# Changing a nanobody against UPF0235 protein ENO80_14580

The target is the bacterial UPF0235 protein ENO80_14580.

Target sequence: MSQWYLKVRLTPRAGRNEVESWDGETLRVRVTAPPAEGQANKACRELLSKALDIPKSAIVLVQGAHSRDKVFRIEQGEPDIVGRFRRQ

Starting nanobody, numbered sequentially like the target: QVQLQESGGGLVQTGGSLRLSCKASGRNFSRYTHAWSRQAPGKQREFVASISGSGGSTYYSGSVKGRFTVSRDNAKETVYLQMNDLKPEDSAVYYCAAALAVFPLITNELYDYWGRGTQVTVSS

A model of the two together, with the target as the first chain:
Amino acid sequence: MSQWYLKVRLTPRAGRNEVESWDGETLRVRVTAPPAEGQANKACRELLSKALDIPKSAIVLVQGAHSRDKVFRIEQGEPDIVGRFRRQ
Amino acid sequence: QVQLQESGGGLVQTGGSLRLSCKASGRNFSRYTHAWSRQAPGKQREFVASISGSGGSTYYSGSVKGRFTVSRDNAKETVYLQMNDLKPEDSAVYYCAAALAVFPLITNELYDYWGRGTQVTVSS
């Protein structure tokens, strides 16, 4: 009810910020920010906040700070909202 | 809001097999990832295996890969752990866990709900 977990594959230094696709288990996310100094992680959280309509404070990076494969804890909403990004 | 009840533990000889069951109660069973973890006396709880809500993705610890199989039956709201080729090192209390996630979690600390455990004892 109060929290759920989302796996993200993050591509830094991309041409634009976008939520690319959902394959049923992993949300692919692209950000223009570089990977250094947590910049890509911050940009990813900001983009997720906008795309999911969830406050940034409810999106917590819990695994993968130094990896392109990340796990976020989402502290509101429901997992079904990511289904809108499923590639056809 | 999820309650978990493990069953199927017992005493078995080295090389034997055992099947554990975890009955879940609560809403939205198919949205929960489940795991099996185990804890032997004097040791920290060790992740064993996990399975996504759909059952399409599984992960295994290196110590059990090839010998254990996690599966689920969403209609029965039950998760299983088939344990083959059991060794004395597999002796432990086995716990079922759940978290609301769309992929298999492999970290014990991320699981929100835990059962009370079932004892597995493998004799030499």

All structures and effects on binding here are computed rather than measured, and they may be mistaken.

1. The first design changes Asp112 to Ser in the nanobody's CDR3, where the aspartate hydrogen-bonds to the target's Gln3. The change is predicted to be neutral, and the starting sequence remains the best design so far. The shorter serine only grazes Gln3, which suggests that this hydrogen bond contributes little.

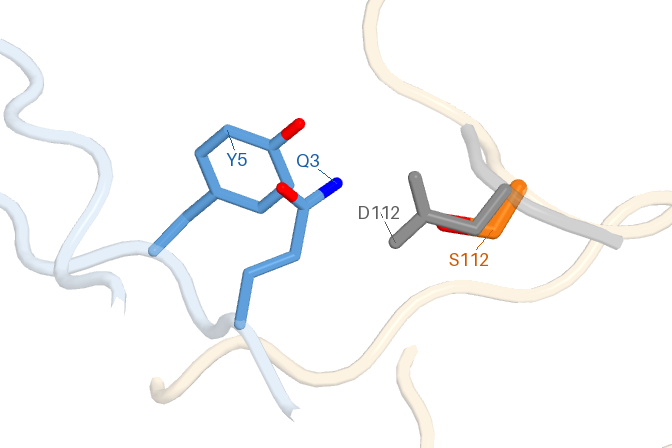
Asp112 to Ser beside the target's Gln3 and Tyr5, with the old side chain in gray, the new one in orange and target residues in blue. In every panel, a dashed line is a polar contact in that particular model; the discussion ignores those that don't recur across predictions.

2. Three CDR3 changes come together: Ala99 to Thr, Phe103 to Trp and Leu110 to Tyr. All three original residues touch the target's Tyr5. Phe103 also meets Leu6, Lys7 and Val71, while Leu110 meets Val62 and Gln63 and hydrogen-bonds to Tyr5 through its backbone. The design ranks far worse and is dropped. No reliable binding arrangement emerges. Enlarging three side chains around one tyrosine may overcrowd it, but no single change can be blamed.

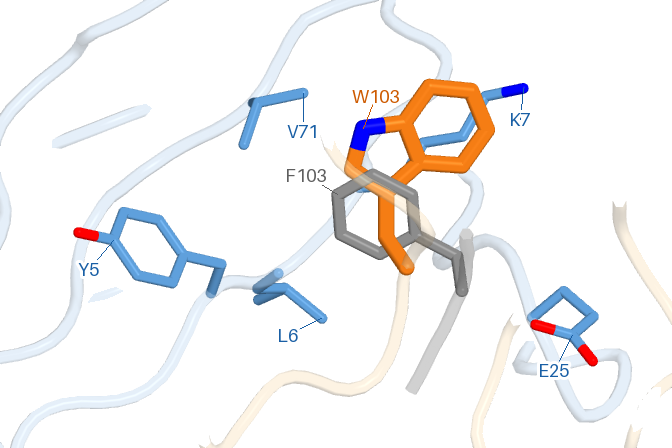
Phe103 to Trp, with the target's Tyr5, Leu6, Lys7, Glu25 and Val71.

3. This design combines Ser52 to Gln and Ser57 to Pro in CDR2 with Leu110 to Thr. Ser52 brushes the target's Glu25, Ser57 hydrogen-bonds to it, and Leu110 lies against Tyr5, Val62 and Gln63. The combination is predicted to be strongly deleterious and is discarded. The nanobody's placement becomes uncertain. Proline lacks serine's hydrogen-bond donors and threonine offers less nonpolar surface than leucine, though the three effects cannot be separated.

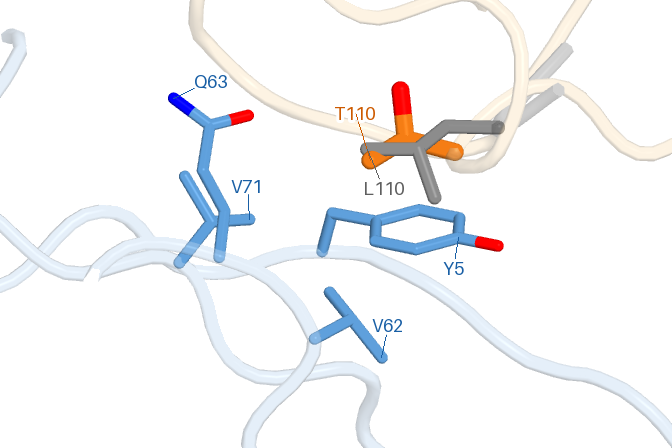
Leu110 to Thr, with the target's Tyr5, Val62, Gln63 and Val71.

4. In CDR1, the change is His34 to Val, at a position with no consistent target contact. The ranking is essentially unchanged, so histidine stays. Valine makes no consistent contact either, as expected of a position outside the interface.

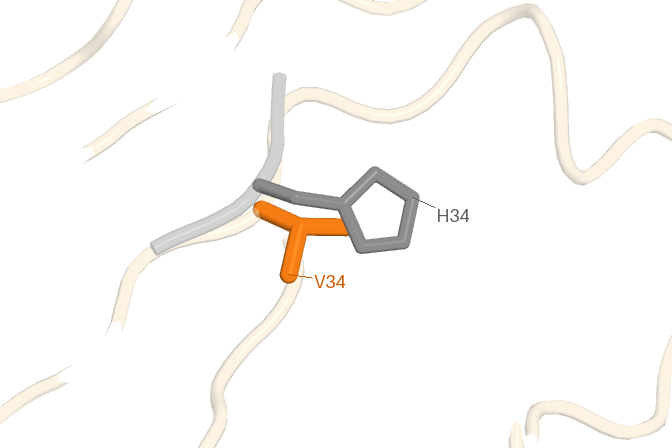
His34 to Val, with no target residue close enough to be drawn.

5. Next comes Ile106 to Thr, at a CDR3 position that also has no regular contact with the target. This design ranks better and becomes the best design so far. Threonine likewise stays clear of the target, and the nanobody's Ala101 loses its contact with the target's Tyr5. The contacts do not explain the gain, although a more polar side chain might suit this part of the loop.

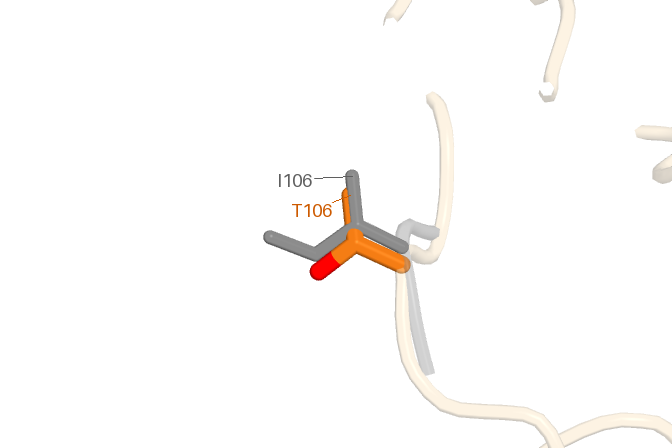
Ile106 to Thr, with no target residue near enough to show.

6. Gly55 to Arg adds a long, positively charged side chain to CDR2, where the glycine makes no lasting target contact. The change is predicted to be beneficial and is carried forward with Thr106. Arg55 hydrogen-bonds to the backbone of the target's Asp23 and rests against Glu25. Its reach and charge probably suit this acidic loop.

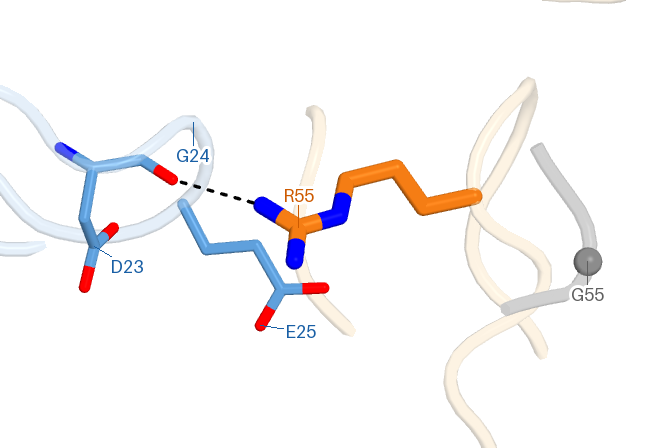
Gly55 to Arg near the target's Asp23, Gly24 and Glu25, with the old binder laid onto the new pose.

7. Leu110 to Phe puts an aromatic ring where leucine contacts the target's Tyr5, Val62 and Gln63. It ranks worse than the best design so far, and leucine is kept. Phe110 retains the backbone hydrogen bond and its contacts with Tyr5 and Val62, but loses Gln63. The nanobody's Val102 gains a backbone hydrogen bond with the target's Tyr5 and a contact with Leu6, without making up the difference. The site may need leucine's shape as well as its hydrophobicity.

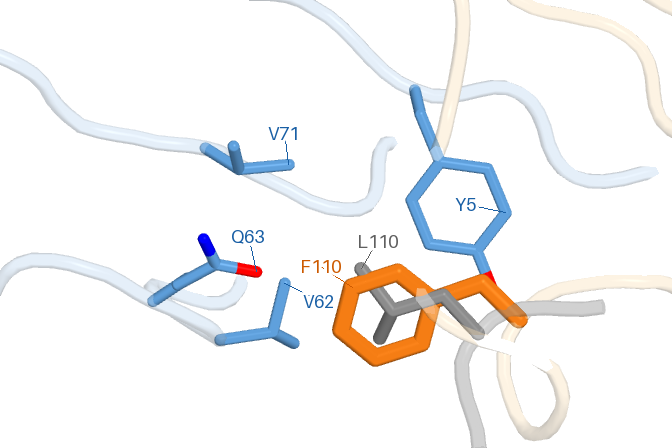
Leu110 to Phe among the target's Tyr5, Val62, Gln63 and Val71.

8. Asp112 to Glu keeps the charge but lengthens a side chain that touches and hydrogen-bonds to the target's Gln3. The prediction is deleterious, so the change is set aside. Glutamate hardly contacts Gln3. Serine gave up the same bond without penalty in design 1, so that loss is an incomplete explanation, and the extra length may be awkward here.

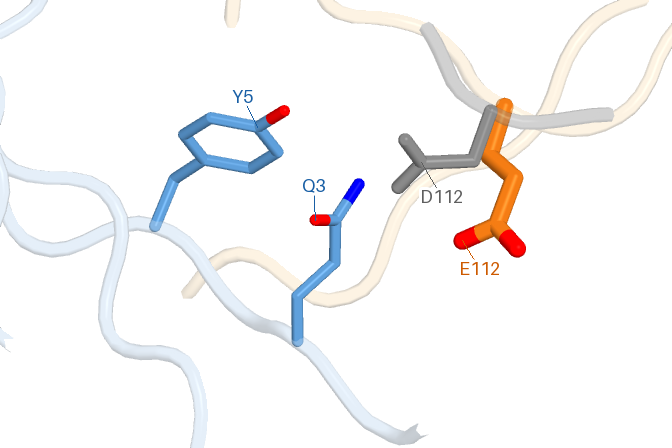
Asp112 to Glu beside the target's Gln3 and Tyr5.

9. Phe103 to Asp replaces a ring that, in the best design so far, touches the target's Tyr5, Leu6, Lys7, Glu25 and Val71. The design ranks much worse and goes no further. The complex has no dependable predicted arrangement. A short, charged side chain probably cannot cover this largely nonpolar patch, even with a lysine nearby.

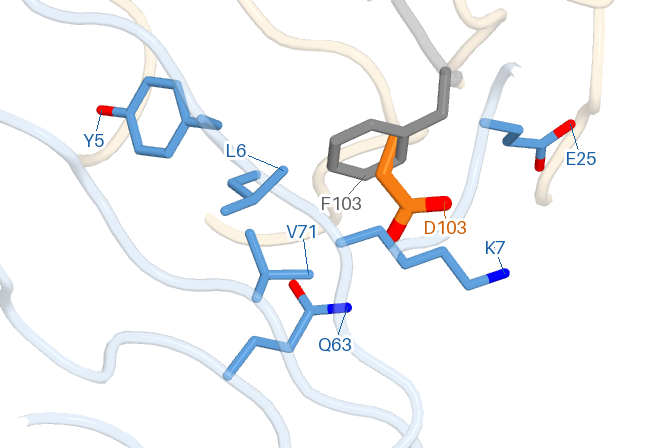
Phe103 to Asp, with the target's Tyr5, Leu6, Lys7, Glu25, Gln63 and Val71.

10. Leu110 to Gln places a polar side chain where leucine meets the target's Tyr5, Val62 and Gln63. This is predicted to be highly deleterious, and leucine stays. Gln110 still touches Tyr5 and forms a hydrogen bond with Gln63, but it loses Val62 and the backbone bond to Tyr5. The nanobody's Thr107 also loses its own bond to Gln63. One polar contact thus seems merely to replace another, at the cost of nonpolar packing.

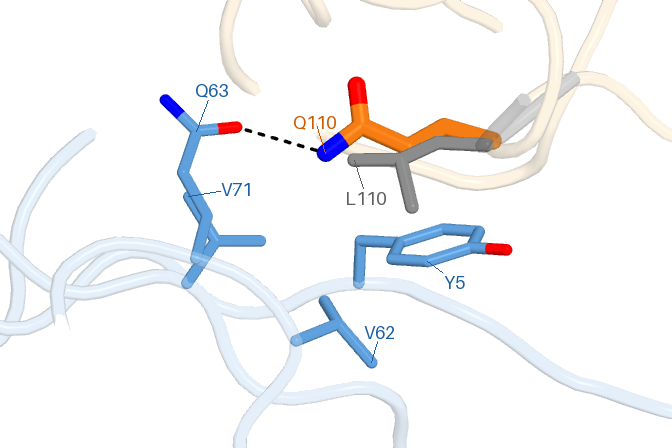
Leu110 to Gln among the target's Tyr5, Val62, Gln63 and Val71.

11. Val102 to Phe enlarges a CDR3 residue that rests on the target's Trp22. The design ranks better, and Phe102 joins Thr106 and Arg55 in the best design so far. The ring keeps Trp22 and also reaches Trp4, Pro79 and Val82, while the nanobody's Phe103 loses contact with the target's Glu25. Valine apparently leaves part of a hydrophobic pocket unfilled.

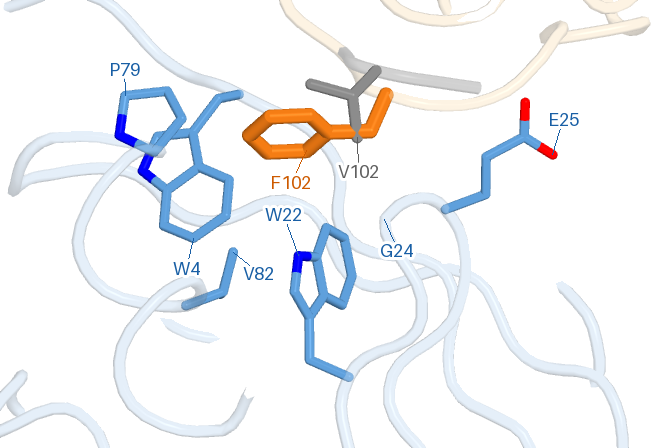
Val102 to Phe, with the target's Trp4, Trp22, Gly24, Glu25, Pro79 and Val82.

12. Ala99 to Tyr enlarges another CDR3 residue, this one lying against the target's Tyr5. A strongly deleterious effect is predicted, and alanine is retained. The nanobody can no longer be placed with confidence. There may be room for little more than a methyl group here, which would also fit the result of design 2, where threonine was among the changes.

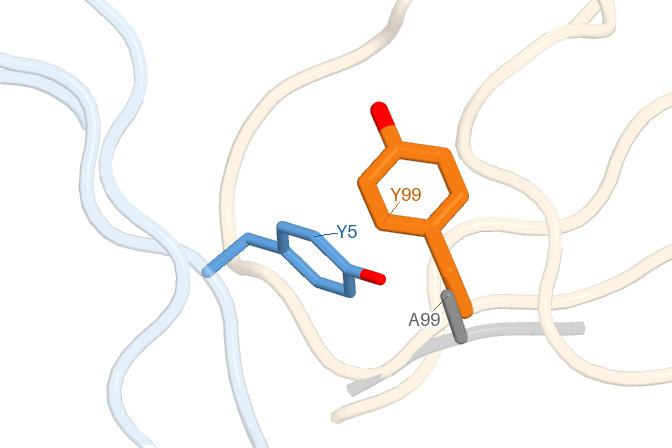
Ala99 to Tyr next to the target's Tyr5.

13. Phe103 to Leu keeps a nonpolar side chain where the ring contacts the target's Tyr5, Leu6, Lys7 and Val71. The design ranks far worse and is not kept. Leu103 touches only Lys7 and Glu25. Elsewhere, the nanobody's Ser54 gains a hydrogen bond to the backbone of the target's Gly24, Arg55 a salt bridge with Asp23, and Ala101 a contact with Tyr5, yet these do not compensate. Leucine seems to lack the reach to span the patch.

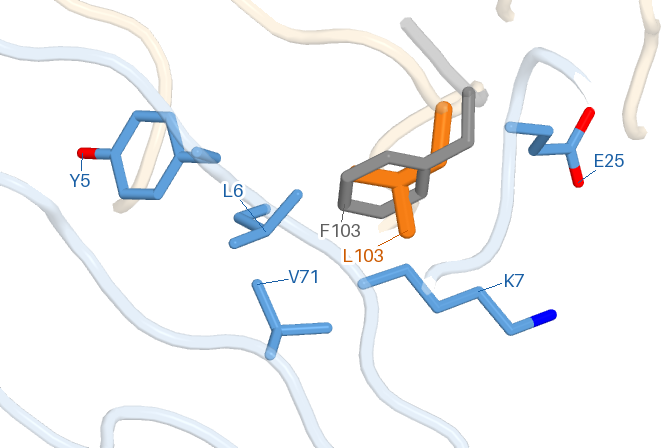
Phe103 to Leu, with the target's Tyr5, Leu6, Lys7, Glu25 and Val71.

14. In CDR1, Arg31 to Leu replaces a residue that forms a salt bridge with the target's Asp80. The predicted effect is neutral, and arginine remains. Leu31 just skims the target's Pro79, while the nanobody's Ser52 gains a hydrogen bond to the target's Glu25. Either the salt bridge is worth little, as is common for those exposed to water, or the new bond offsets its loss.

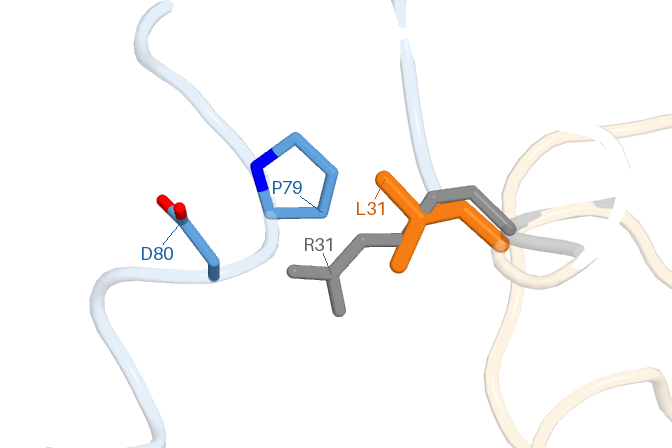
Arg31 to Leu near the target's Pro79 and Asp80.

15. Phe103 to Glu puts a longer acid than aspartate in place of the ring that covers the target's Tyr5, Leu6, Lys7 and Val71. It ranks much worse than the best design so far, which stands. Glu103 forms a salt bridge with Lys7 and touches Glu25, but loses Tyr5, Leu6 and Val71. The nanobody's Asp112 gains a hydrogen bond to the target's Tyr5. These polar contacts appear to be a poor exchange for buried nonpolar surface.

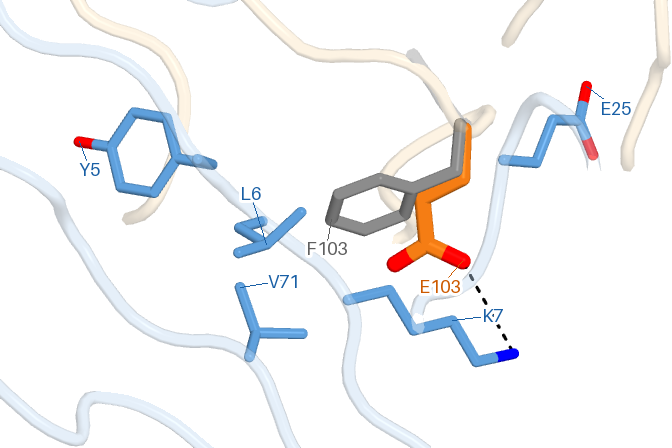
Phe103 to Glu, with the target's Tyr5, Leu6, Lys7, Glu25 and Val71.

16. Ser52 to His enlarges a CDR2 residue that only lightly contacts the target's Glu25. The change is predicted to be very deleterious and is discarded. His52 has no consistent target contact. The nanobody's Ser57 loses its hydrogen bond to Glu25, although Arg55 gains a salt bridge and Phe103 a contact with that same target residue. Bulk at position 52 may disturb how CDR2 sits, as glutamine may have in design 3, but the contacts alone hardly explain so large a drop.

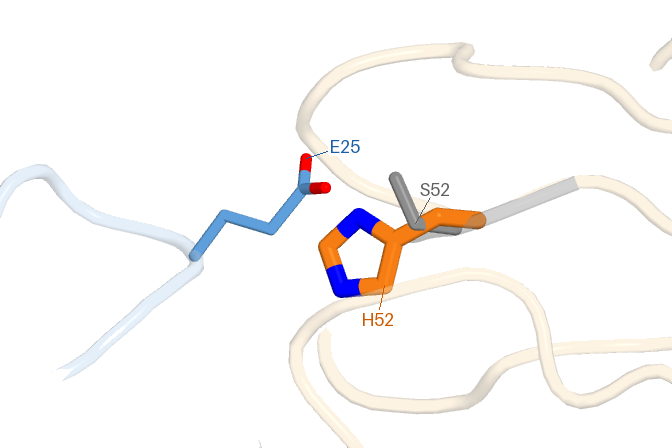
Ser52 to His near the target's Glu25.

17. This design makes three changes: Ser54 to Phe in CDR2, and Leu100 to Ile and Phe102 to Tyr in CDR3. Ser54 grazes the target's Gly24, Leu100 touches Trp4 and pairs backbone to backbone with Tyr5, and Phe102 contacts Trp4, Trp22, Pro79 and Val82. The design ranks better, and all three changes enter the best design so far. Phe54 lies against the target's Trp22, Gly24 and Arg86. Ile100 keeps leucine's contacts and adds Pro79. Tyr102 gives up Trp4 but hydrogen-bonds to Asp80, and Phe103 regains Glu25. Both wider nonpolar coverage and the new bond may help, but their shares are unknown.

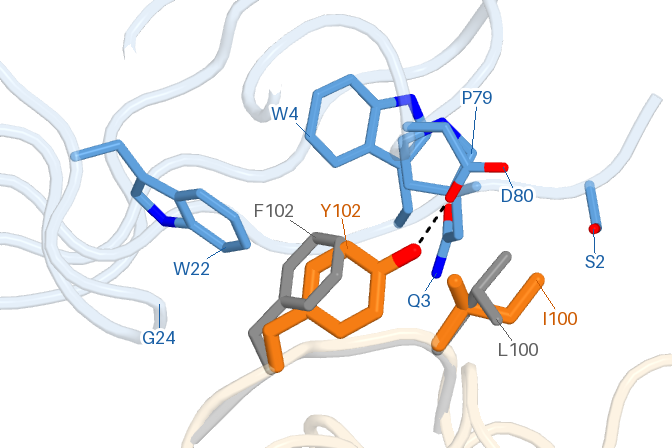
Phe102 to Tyr and Leu100 to Ile, with target residues including Trp4, Trp22, Pro79 and Asp80.

18. Phe103 to Met puts a flexible nonpolar chain where the ring touches the target's Tyr5, Leu6, Lys7, Glu25 and Val71. The change is predicted to be deleterious, so phenylalanine stays. Met103 keeps all of these contacts, which may be why the penalty is milder than for leucine or the acids. However, the nanobody's Phe54 loses the target's Trp22, Gly24 and Arg86. A rigid ring at 103 may help hold the wider interface in position.

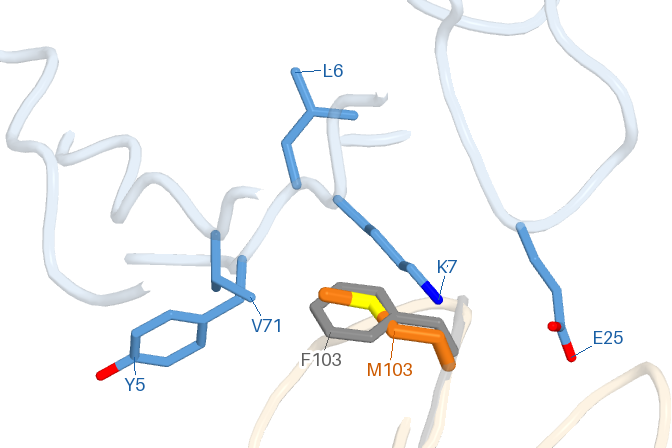
Phe103 to Met, with the target's Tyr5, Leu6, Lys7, Glu25 and Val71.

19. Ile100 to Arg, Asp112 to Leu and Tyr113 to Ala are combined in CDR3. Ile100 touches the target's Trp4 and Pro79 and pairs with the backbone of Tyr5, Asp112 hydrogen-bonds to Gln3, and Tyr113 has no regular target contact. The design ranks worse and is dropped. Arg100 keeps Trp4 and the backbone pairing, and adds a salt bridge with Glu78 and hydrogen bonds to the backbone of Met1 and Ser2, but loses Pro79. Leu112 only brushes Met1 and Gln3, and Ala113 stays out of contact. The nanobody's Arg31 also loses the target's Pro79, and Phe103 loses Glu25. Lost packing may outweigh the polar gains, though no single change can be held responsible.

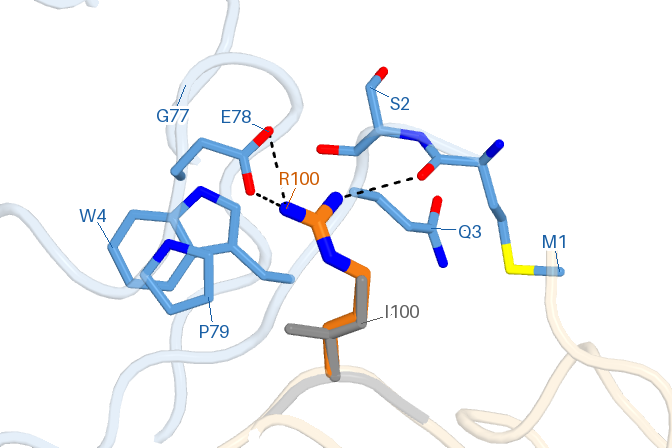
Ile100 to Arg, with target residues including Met1, Ser2, Trp4, Glu78 and Pro79.

The best design overall is design 17, which ranks far better than the start and has a confidently predicted interface. Its changes from the start are Ser54 to Phe, Gly55 to Arg, Leu100 to Ile, Val102 to Tyr and Ile106 to Thr.

Final sequence: QVQLQESGGGLVQTGGSLRLSCKASGRNFSRYTHAWSRQAPGKQREFVASISGFRGSTYYSGSVKGRFTVSRDNAKETVYLQMNDLKPEDSAVYYCAAAIAYFPLTTNELYDYWGRGTQVTVSS

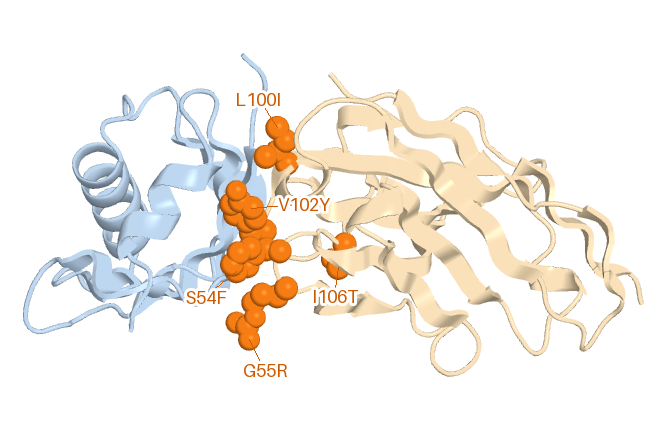
The whole final complex, with the target in pale blue, the nanobody in pale orange and the side chains that differ from the start as orange spheres.

Against this target, the predictions favor a CDR3 that fits closely around the strand carrying the target's Tyr5. That means a small alanine at nanobody position 99, phenylalanine at 103 to reach the target's Leu6, Lys7 and Val71, and leucine at 110 against Val62 and Gln63. A branched nonpolar residue at 100 covers the target's Trp4 and Pro79 while pairing with the backbone of Tyr5. Position 102 benefits from an aromatic ring against the target's Trp22, Pro79 and Val82, and threonine is preferred to isoleucine at 106 for reasons the contacts do not reveal.

In CDR2, the predictions favor arginine at 55 beside the target's acidic Asp23 and Glu25, and a small serine at 52. The best design also has Ser57 bonded to the target's Glu25 and Phe54 against Trp22, though neither position was changed alone. The polar contacts of the nanobody's Arg31 and Asp112 appear less important, but glutamate at 112 is disfavored. The main things to avoid are bulk at 52 or 99, a ring at 110, and trading the nonpolar fit at 103 or 110 for a salt bridge or hydrogen bond.